The target is a MalK-like OB fold domain-containing protein from Vibrio, and the sequence shown may be one domain of it. The site is a patchwork of helix, strand and loop, where aromatic side chains lie beside acidic ones. The binder is a 113-residue nanobody.

Target sequence: MTDRAMNMVDAYIRSNTKELYIELEPGASLNIPVQQQACLSSYIDERVYFGIRPDFVYLADDNEELNTINGQLIDYKKTNNSFEILLKIGQKEILFRTKKLISQSDIGKSFRINFDTYFGHIFDYETNRNLTI

Starting nanobody: DVQLVESGGGLVQPGGSLRLSCAASESILRLGSMAWYRQGPGEQRELVAVIGRLGTTDYADSVKGRFTISRDNAKNMVYLLMSNLRPEDTAVYYCNRVDGRPWGQGTQVTVSS

Computed backbone of the complex, before any changes:
């Protein structure tokens, strides 16, 4: 079994009137699980790394609204009965797999993606210490 | 706001089993990862089990091997099968999203001889 590379992107911890969230780009944010909120309270407006394995990223359905981000398809590769796709979110790149049919005509199109962020990790930008363990 | 209603709690002897249910007022696919929490007398609410949208599970060490979380997306239900129950499992059990507020009323589980 080959370990898959974890997606690693820099981000900011932000707060709103309800809770903390992860901002990858302006207008591209992810919710933070409730049990992780307290350990991140000292990181508000700080840069962090967000890491997540491809297995925990997926294409959102049209009517799915929570925790979704738009990304532009920049590359893909067919693997067995699925596709490995690379999306660009601002300057960030996210690699994951989908069973949705992907073709050359899809390059450049916008796709909505979702993250199962409970299974992701947040790292201190300077020390790389895992803050979510 | 989504409504989540917990049920299936009750009084059970040590070593017994219970299955908790969580009914959602809307599609649990849209809710993402779902979780069971519990709060014992005088304790803070703690995470017990998580099930991801894609089916990956994670458990608190205190319940690993004894509890099983599952989801039925067609029925908008989340379940917690509890086996080999112990007195320290006595708590009010709550269902929610991993990033969710507010909390429902929960369902009481009491394990006593």

Residues are numbered sequentially along each chain, not by an antibody scheme. All structures and binding effects here are computed predictions, not experimental findings.

At the outset, the nanobody's CDR2 loop meets target Phe56, Tyr58, Tyr118 and Phe119 and reaches the acidic Asp61 and Glu64. CDR1 contacts target Asp116, while CDR3 runs along target Asn31, Pro33 and Val34. Each round alters the best design so far, called the incumbent.

## Round 1: positions 33, 53, 57 and 100

Ser33 to Arg, Arg53 to Lys, Thr57 to Ile and Gly100 to Asn together bring a large predicted impairment. In the incumbent, Ser33 hydrogen-bonds to target Asp116, and Arg53 engages target Tyr58, Asp61, Glu64 and Asp116. Binder Thr57 and Gly100 make little or no contact. The variant cannot be placed reliably on the target, and no single substitution can be blamed. All are discarded.

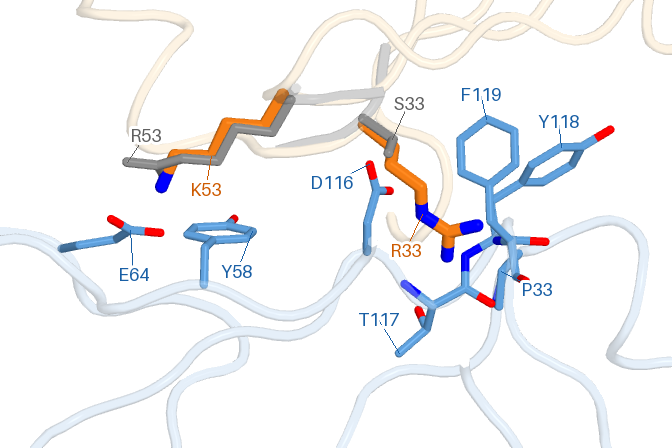
Arg53 to Lys and Ser33 to Arg are laid onto the earlier design's pose, old side chains gray and new orange, with target residues including Tyr58, Glu64 and Asp116 in blue. The close-ups each come from a single predicted structure, whose polar contacts are dashed; the text counts only contacts that most of the models share.

## Round 2: position 53

For Arg53 to Leu, computed binding is much weaker. This CDR2 arginine forms salt bridges with target Asp61 and Glu64, lies against and hydrogen-bonds to target Tyr58, and makes a backbone hydrogen bond to target Asp116. Leucine has neither charge nor side-chain donors, and the variant has no dependable bound arrangement. In this sequence context, those polar contacts appear hard to spare, and Arg53 stays.

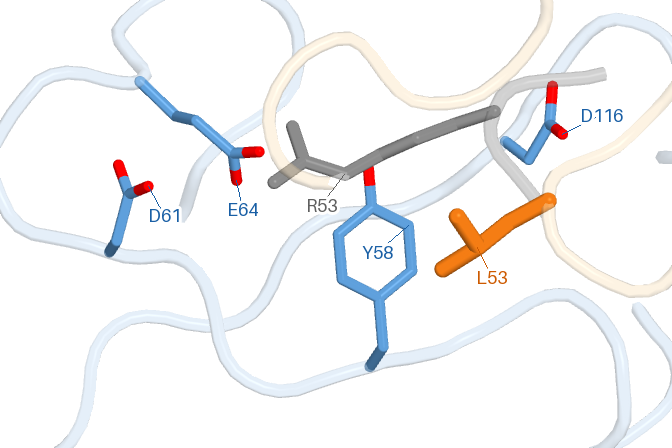
Arg53 to Leu is shown with target Tyr58, Asp61, Glu64 and Asp116.

## Round 3: position 30

Arg30 to Ser is predicted to render the nanobody more potent at binding than the incumbent. The long CDR1 arginine only grazes target Asn63 and Leu66, whereas serine rests against target Glu64. A compact polar residue may fit this edge of the site better, despite giving up a positive charge near an acid. Ser30 is carried forward.

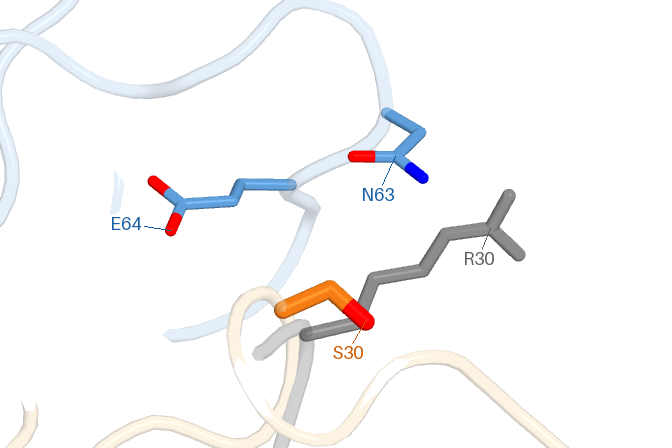
Arg30 to Ser is shown with target Asn63 and Glu64.

## Round 4: position 100

All told, the Gly100 to Ser variant is expected to bind more weakly. The CDR3 glycine brushes target Val34, and serine finds no lasting partner. So small a change in contact explains little, though the loop may depend on glycine's backbone freedom. Gly100 is retained.

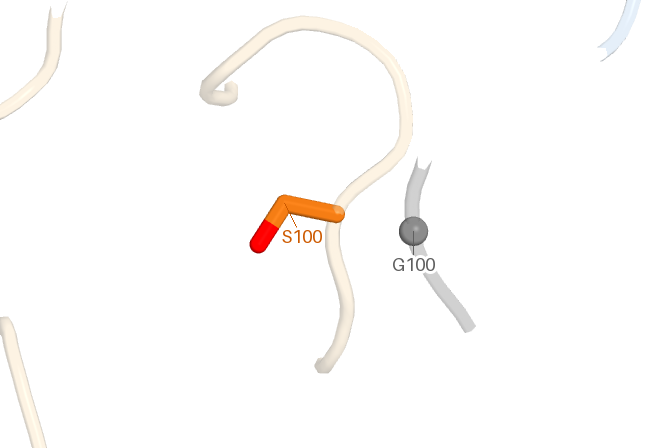
Gly100 to Ser is shown, with no target residue near enough to draw.

## Round 5: position 58

Introduced into the incumbent, Asp58 to Pro produces a large loss in modelled binding. This CDR2 aspartate both hydrogen-bonds to and lies against target Tyr118, and the variant has no reliable docking position. Proline's side chain cannot accept that bond, and its ring restricts the backbone, so either effect could be responsible. The substitution is rejected.

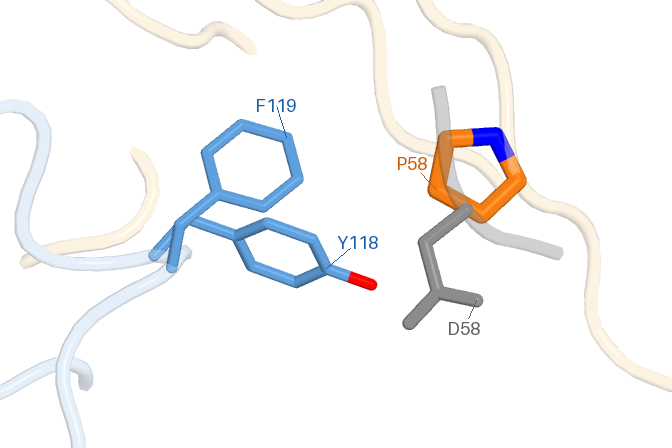
Asp58 to Pro is shown with target Tyr118 and Phe119.

## Round 6: position 98

As a variant of the incumbent, Val98 to Ile is a weaker binder in the prediction. In CDR3, valine nestles against target Pro33 and Tyr118 and shares a main-chain hydrogen bond with target Val34. Isoleucine keeps only the Tyr118 contact, and a salt bridge from binder Arg101 to target Glu19 also disappears. The extra carbon may nudge the loop out of register. Val98 remains.

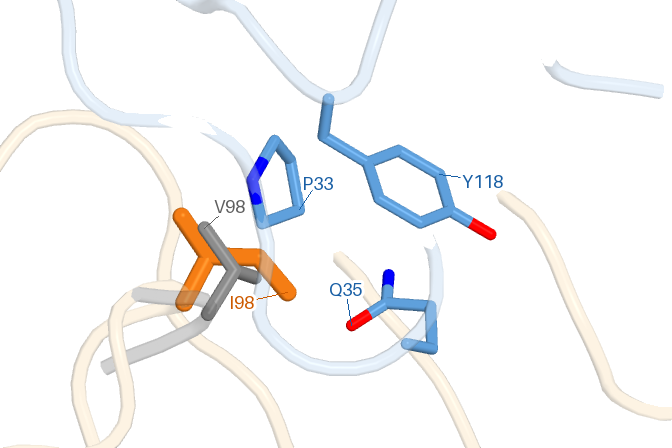
Val98 to Ile is shown with target Pro33, Gln35 and Tyr118.

## Round 7: position 99

Asp99 to Asn amounts to a severe predicted impairment. The CDR3 aspartate touches and hydrogen-bonds to target Asn31, while the variant cannot be positioned with confidence. Asparagine is nearly the same size but is neutral and exchanges an acceptor oxygen for a donor group, which suggests that the carboxylate itself matters. The incumbent stands.

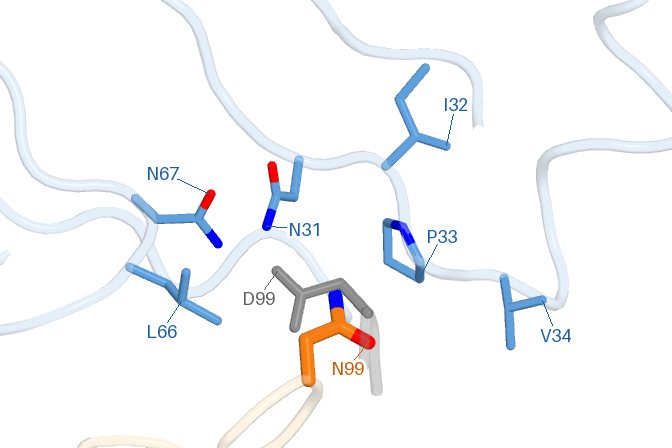
Asp99 to Asn is shown with target residues including Asn31, Pro33 and Val34.

## Round 8: position 52

For Gly52 to Ala, computed binding is essentially unaltered. The CDR2 glycine skims target Asp116 and Phe119, and the added methyl group settles against target Phe56 and Phe119. There seems to be room for it, but the new nonpolar contact brings no clear advantage, and the incumbent is unchanged.

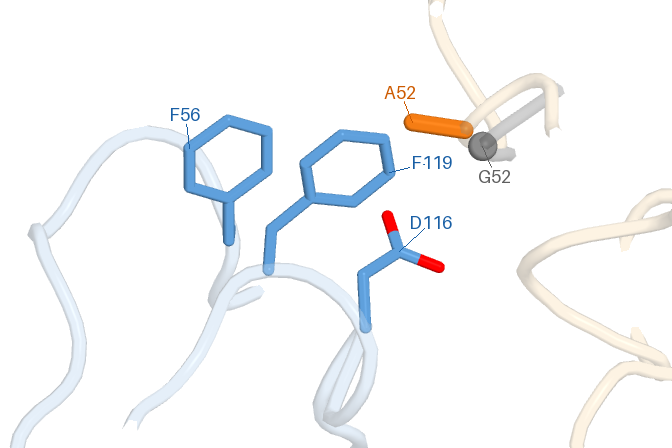
Gly52 to Ala is shown with target Phe56, Asp116 and Phe119.

## Round 9: position 30

Ser30 to Asn is predicted to leave the nanobody about as potent at binding as the incumbent. Both side chains rest against target Glu64, consistent with a CDR1 position that accommodates either small polar residue more readily than arginine. Serine is kept.

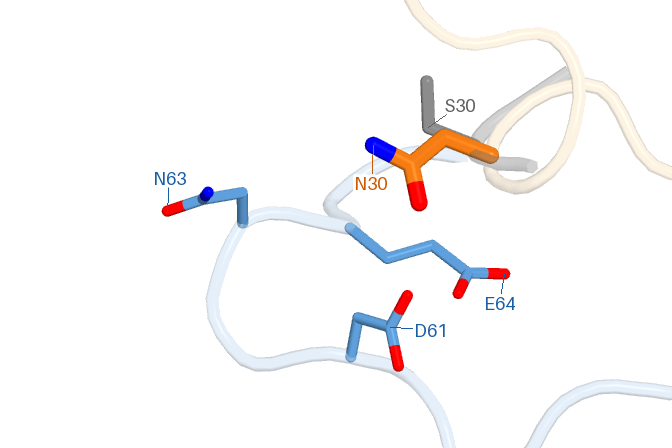
Ser30 to Asn is shown with target Asp61, Asn63 and Glu64.

## Round 10: positions 32, 50, 52 and 99

Taken together, Gly32 to Leu, Val50 to Leu, Gly52 to Ile and Asp99 to Asn give a variant expected to bind far more weakly. In the incumbent, both glycines graze target Asp116, Val50 lies against target Tyr118 and Phe119, and Asp99 bonds to target Asn31. No trustworthy complex emerges for the variant. Added bulk may crowd the interface, but Asp99 to Asn was very damaging alone, so the others cannot be judged. None is kept.

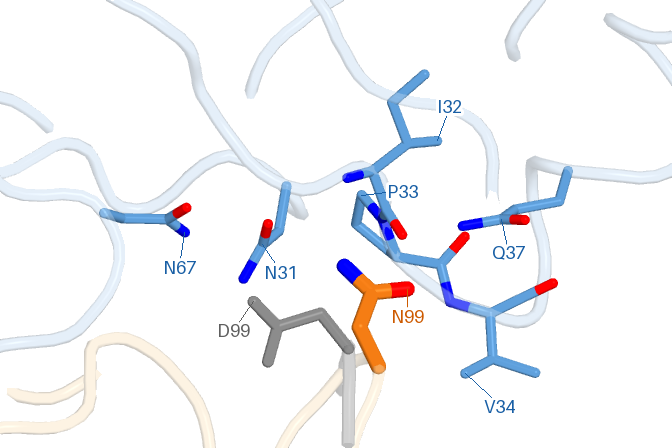
Asp99 to Asn is laid onto the earlier design's pose, near target residues including Asn31, Pro33 and Val34.

## Round 11: positions 29, 52, 53 and 54

Introduced together, Leu29 to Ile, Gly52 to Ala, Arg53 to Leu and Leu54 to Asn produce a gain in modelled binding. All are carried forward.

Where Leu54 only brushed target Asp55, Asn54 hydrogen-bonds to that residue's backbone and leans on target Phe56. Ala52 again meets target Phe56 and Phe119. Leu53 stays against target Tyr58 but gives up the salt bridges and the bond to target Asp116, while Ile29 loses a faint contact with target Asp61 and Glu64. CDR3 also changes partners: Val98 releases target Pro33 and Val34, and Asp99 trades its bond to target Asn31 for packing and a backbone bond at target Val34.

Alone, Arg53 to Leu was strongly unfavorable and Gly52 to Ala neutral. The new CDR2 contacts may make the arginine dispensable, but Ser30 has also arrived since round 2, and no single substitution can take the credit.

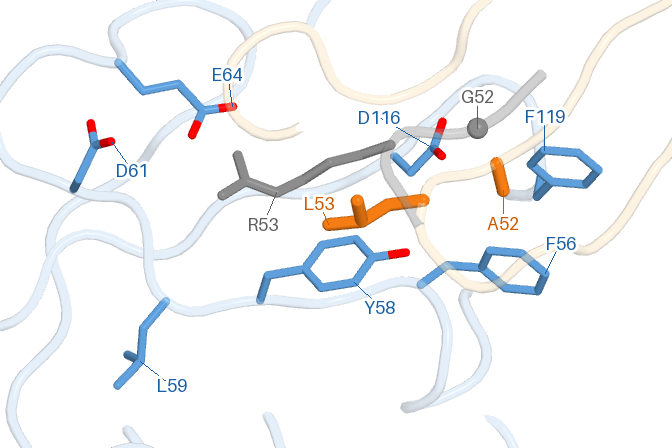
Arg53 to Leu and Gly52 to Ala are shown with target residues including Phe56, Tyr58, Asp61, Glu64 and Phe119.

## Round 12: position 97

The Arg97 to Leu variant is a weaker predicted binder than the incumbent. The CDR3 arginine has only a glancing contact with target Leu66, and leucine has no persistent one. These contacts do not explain the loss, although a positive charge may be useful near an acidic surface. Arg97 stays.

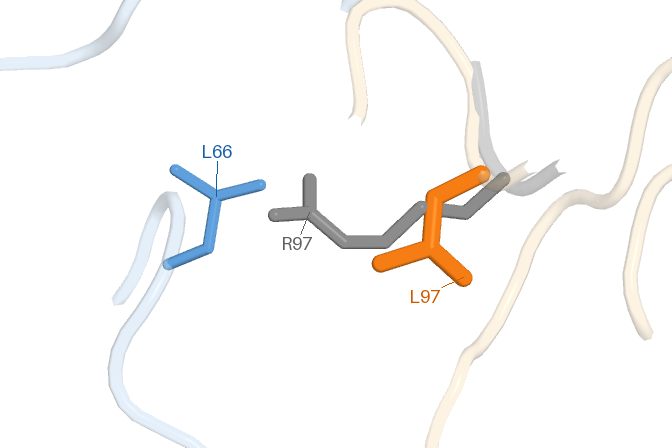
Arg97 to Leu is shown with target Leu66.

## Round 13: position 31

Leu31 to Gly brings a predicted improvement. The CDR1 leucine has no stable contact with the target, whereas glycine makes a backbone hydrogen bond to target Asn114. Binder Arg97 also gains a salt bridge with target Glu64. Removing the side chain plausibly lets the loops settle differently against the site. Gly31 joins the incumbent.

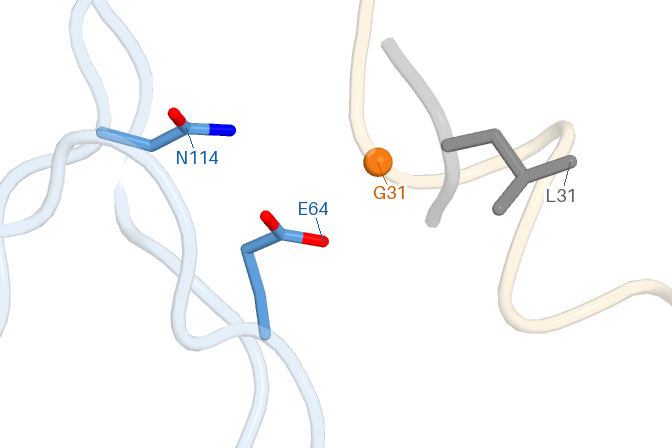
Leu31 to Gly is shown with target Glu64 and Asn114.

## Round 14: position 54

For Asn54 to Gly, computed binding is weaker. The hydrogen bond to the backbone of target Asp55 and the contact with target Phe56 both vanish, leaving a light touch on target Tyr58. This isolated change supports the inference that the CDR2 amide contributes to the interface, and Asn54 is retained.

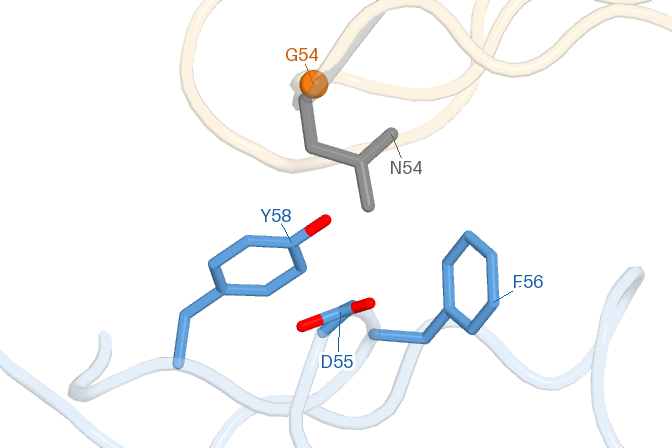
Asn54 to Gly is shown with target Asp55, Phe56 and Tyr58.

## Round 15: position 33

Ser33 to Asn is expected to make the nanobody a more potent binder than the incumbent. Both residues hydrogen-bond from CDR1 to target Asp116, but the longer asparagine also fits against it. That closer fit may outweigh the accompanying loss of the bond from binder Gly31 to target Asn114. Asn33 is adopted.

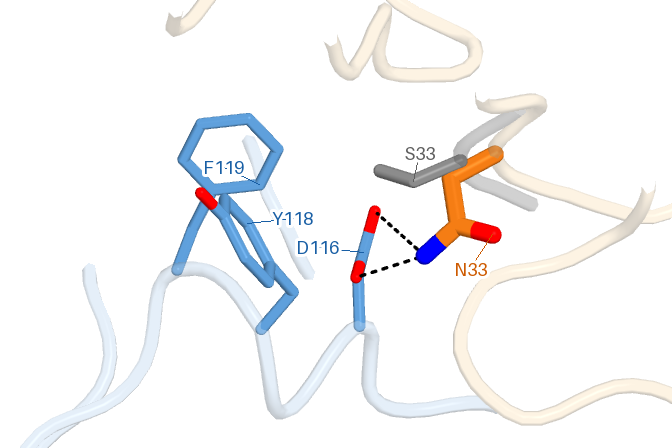
Ser33 to Asn is shown with target Asp116, Tyr118 and Phe119.

## What the target asks of a binder

The best design overall comes from round 15 and is predicted to bind far better than the start, with a confidently modelled interface. It carries Leu29 to Ile, Arg30 to Ser, Leu31 to Gly, Ser33 to Asn, Gly52 to Ala, Arg53 to Leu and Leu54 to Asn.

Final nanobody: DVQLVESGGGLVQPGGSLRLSCAASESIISGGNMAWYRQGPGEQRELVAVIALNGTTDYADSVKGRFTISRDNAKNMVYLLMSNLRPEDTAVYYCNRVDGRPWGQGTQVTVSS

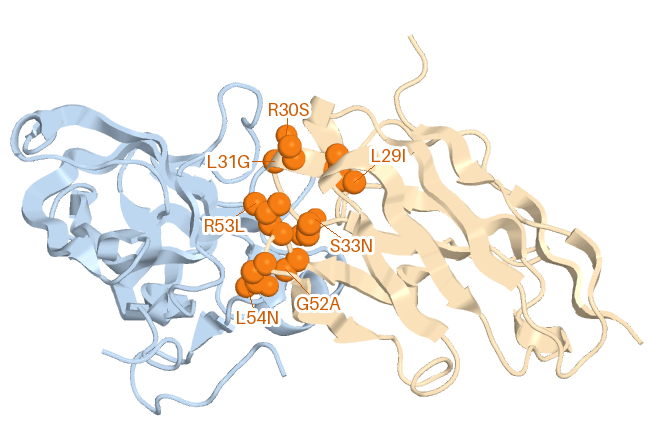
The whole final complex is shown with the target pale blue, the binder pale orange and the side chains that differ from the start as orange spheres.

The predictions favor covering the target's aromatic residues with small to medium side chains. Framework Leu47 joins binder Val50 and Val98 on target Tyr118, binder Ala52 and Thr56 meet target Phe56 and Phe119, and binder Leu53 lies on target Tyr58.

Around this core they favor matched polar groups: Asn33 for target Asp116, Asn54 for the backbone of target Asp55, Asp58 for target Tyr118, Asp99 for the backbone of target Val34, and Arg97 for target Glu64. CDR1 does better with glycine at 31 and a small polar residue at 30, where serine ends up hydrogen-bonded to target Asp61.

In the binder, the predictions disfavor proline at 58, asparagine at 99, leucine at 97, glycine at 54, and even the modest enlargements tried at 98 and 100. Giving up Arg53 is disfavored on its own, and appears acceptable only alongside other changes in the surrounding loops.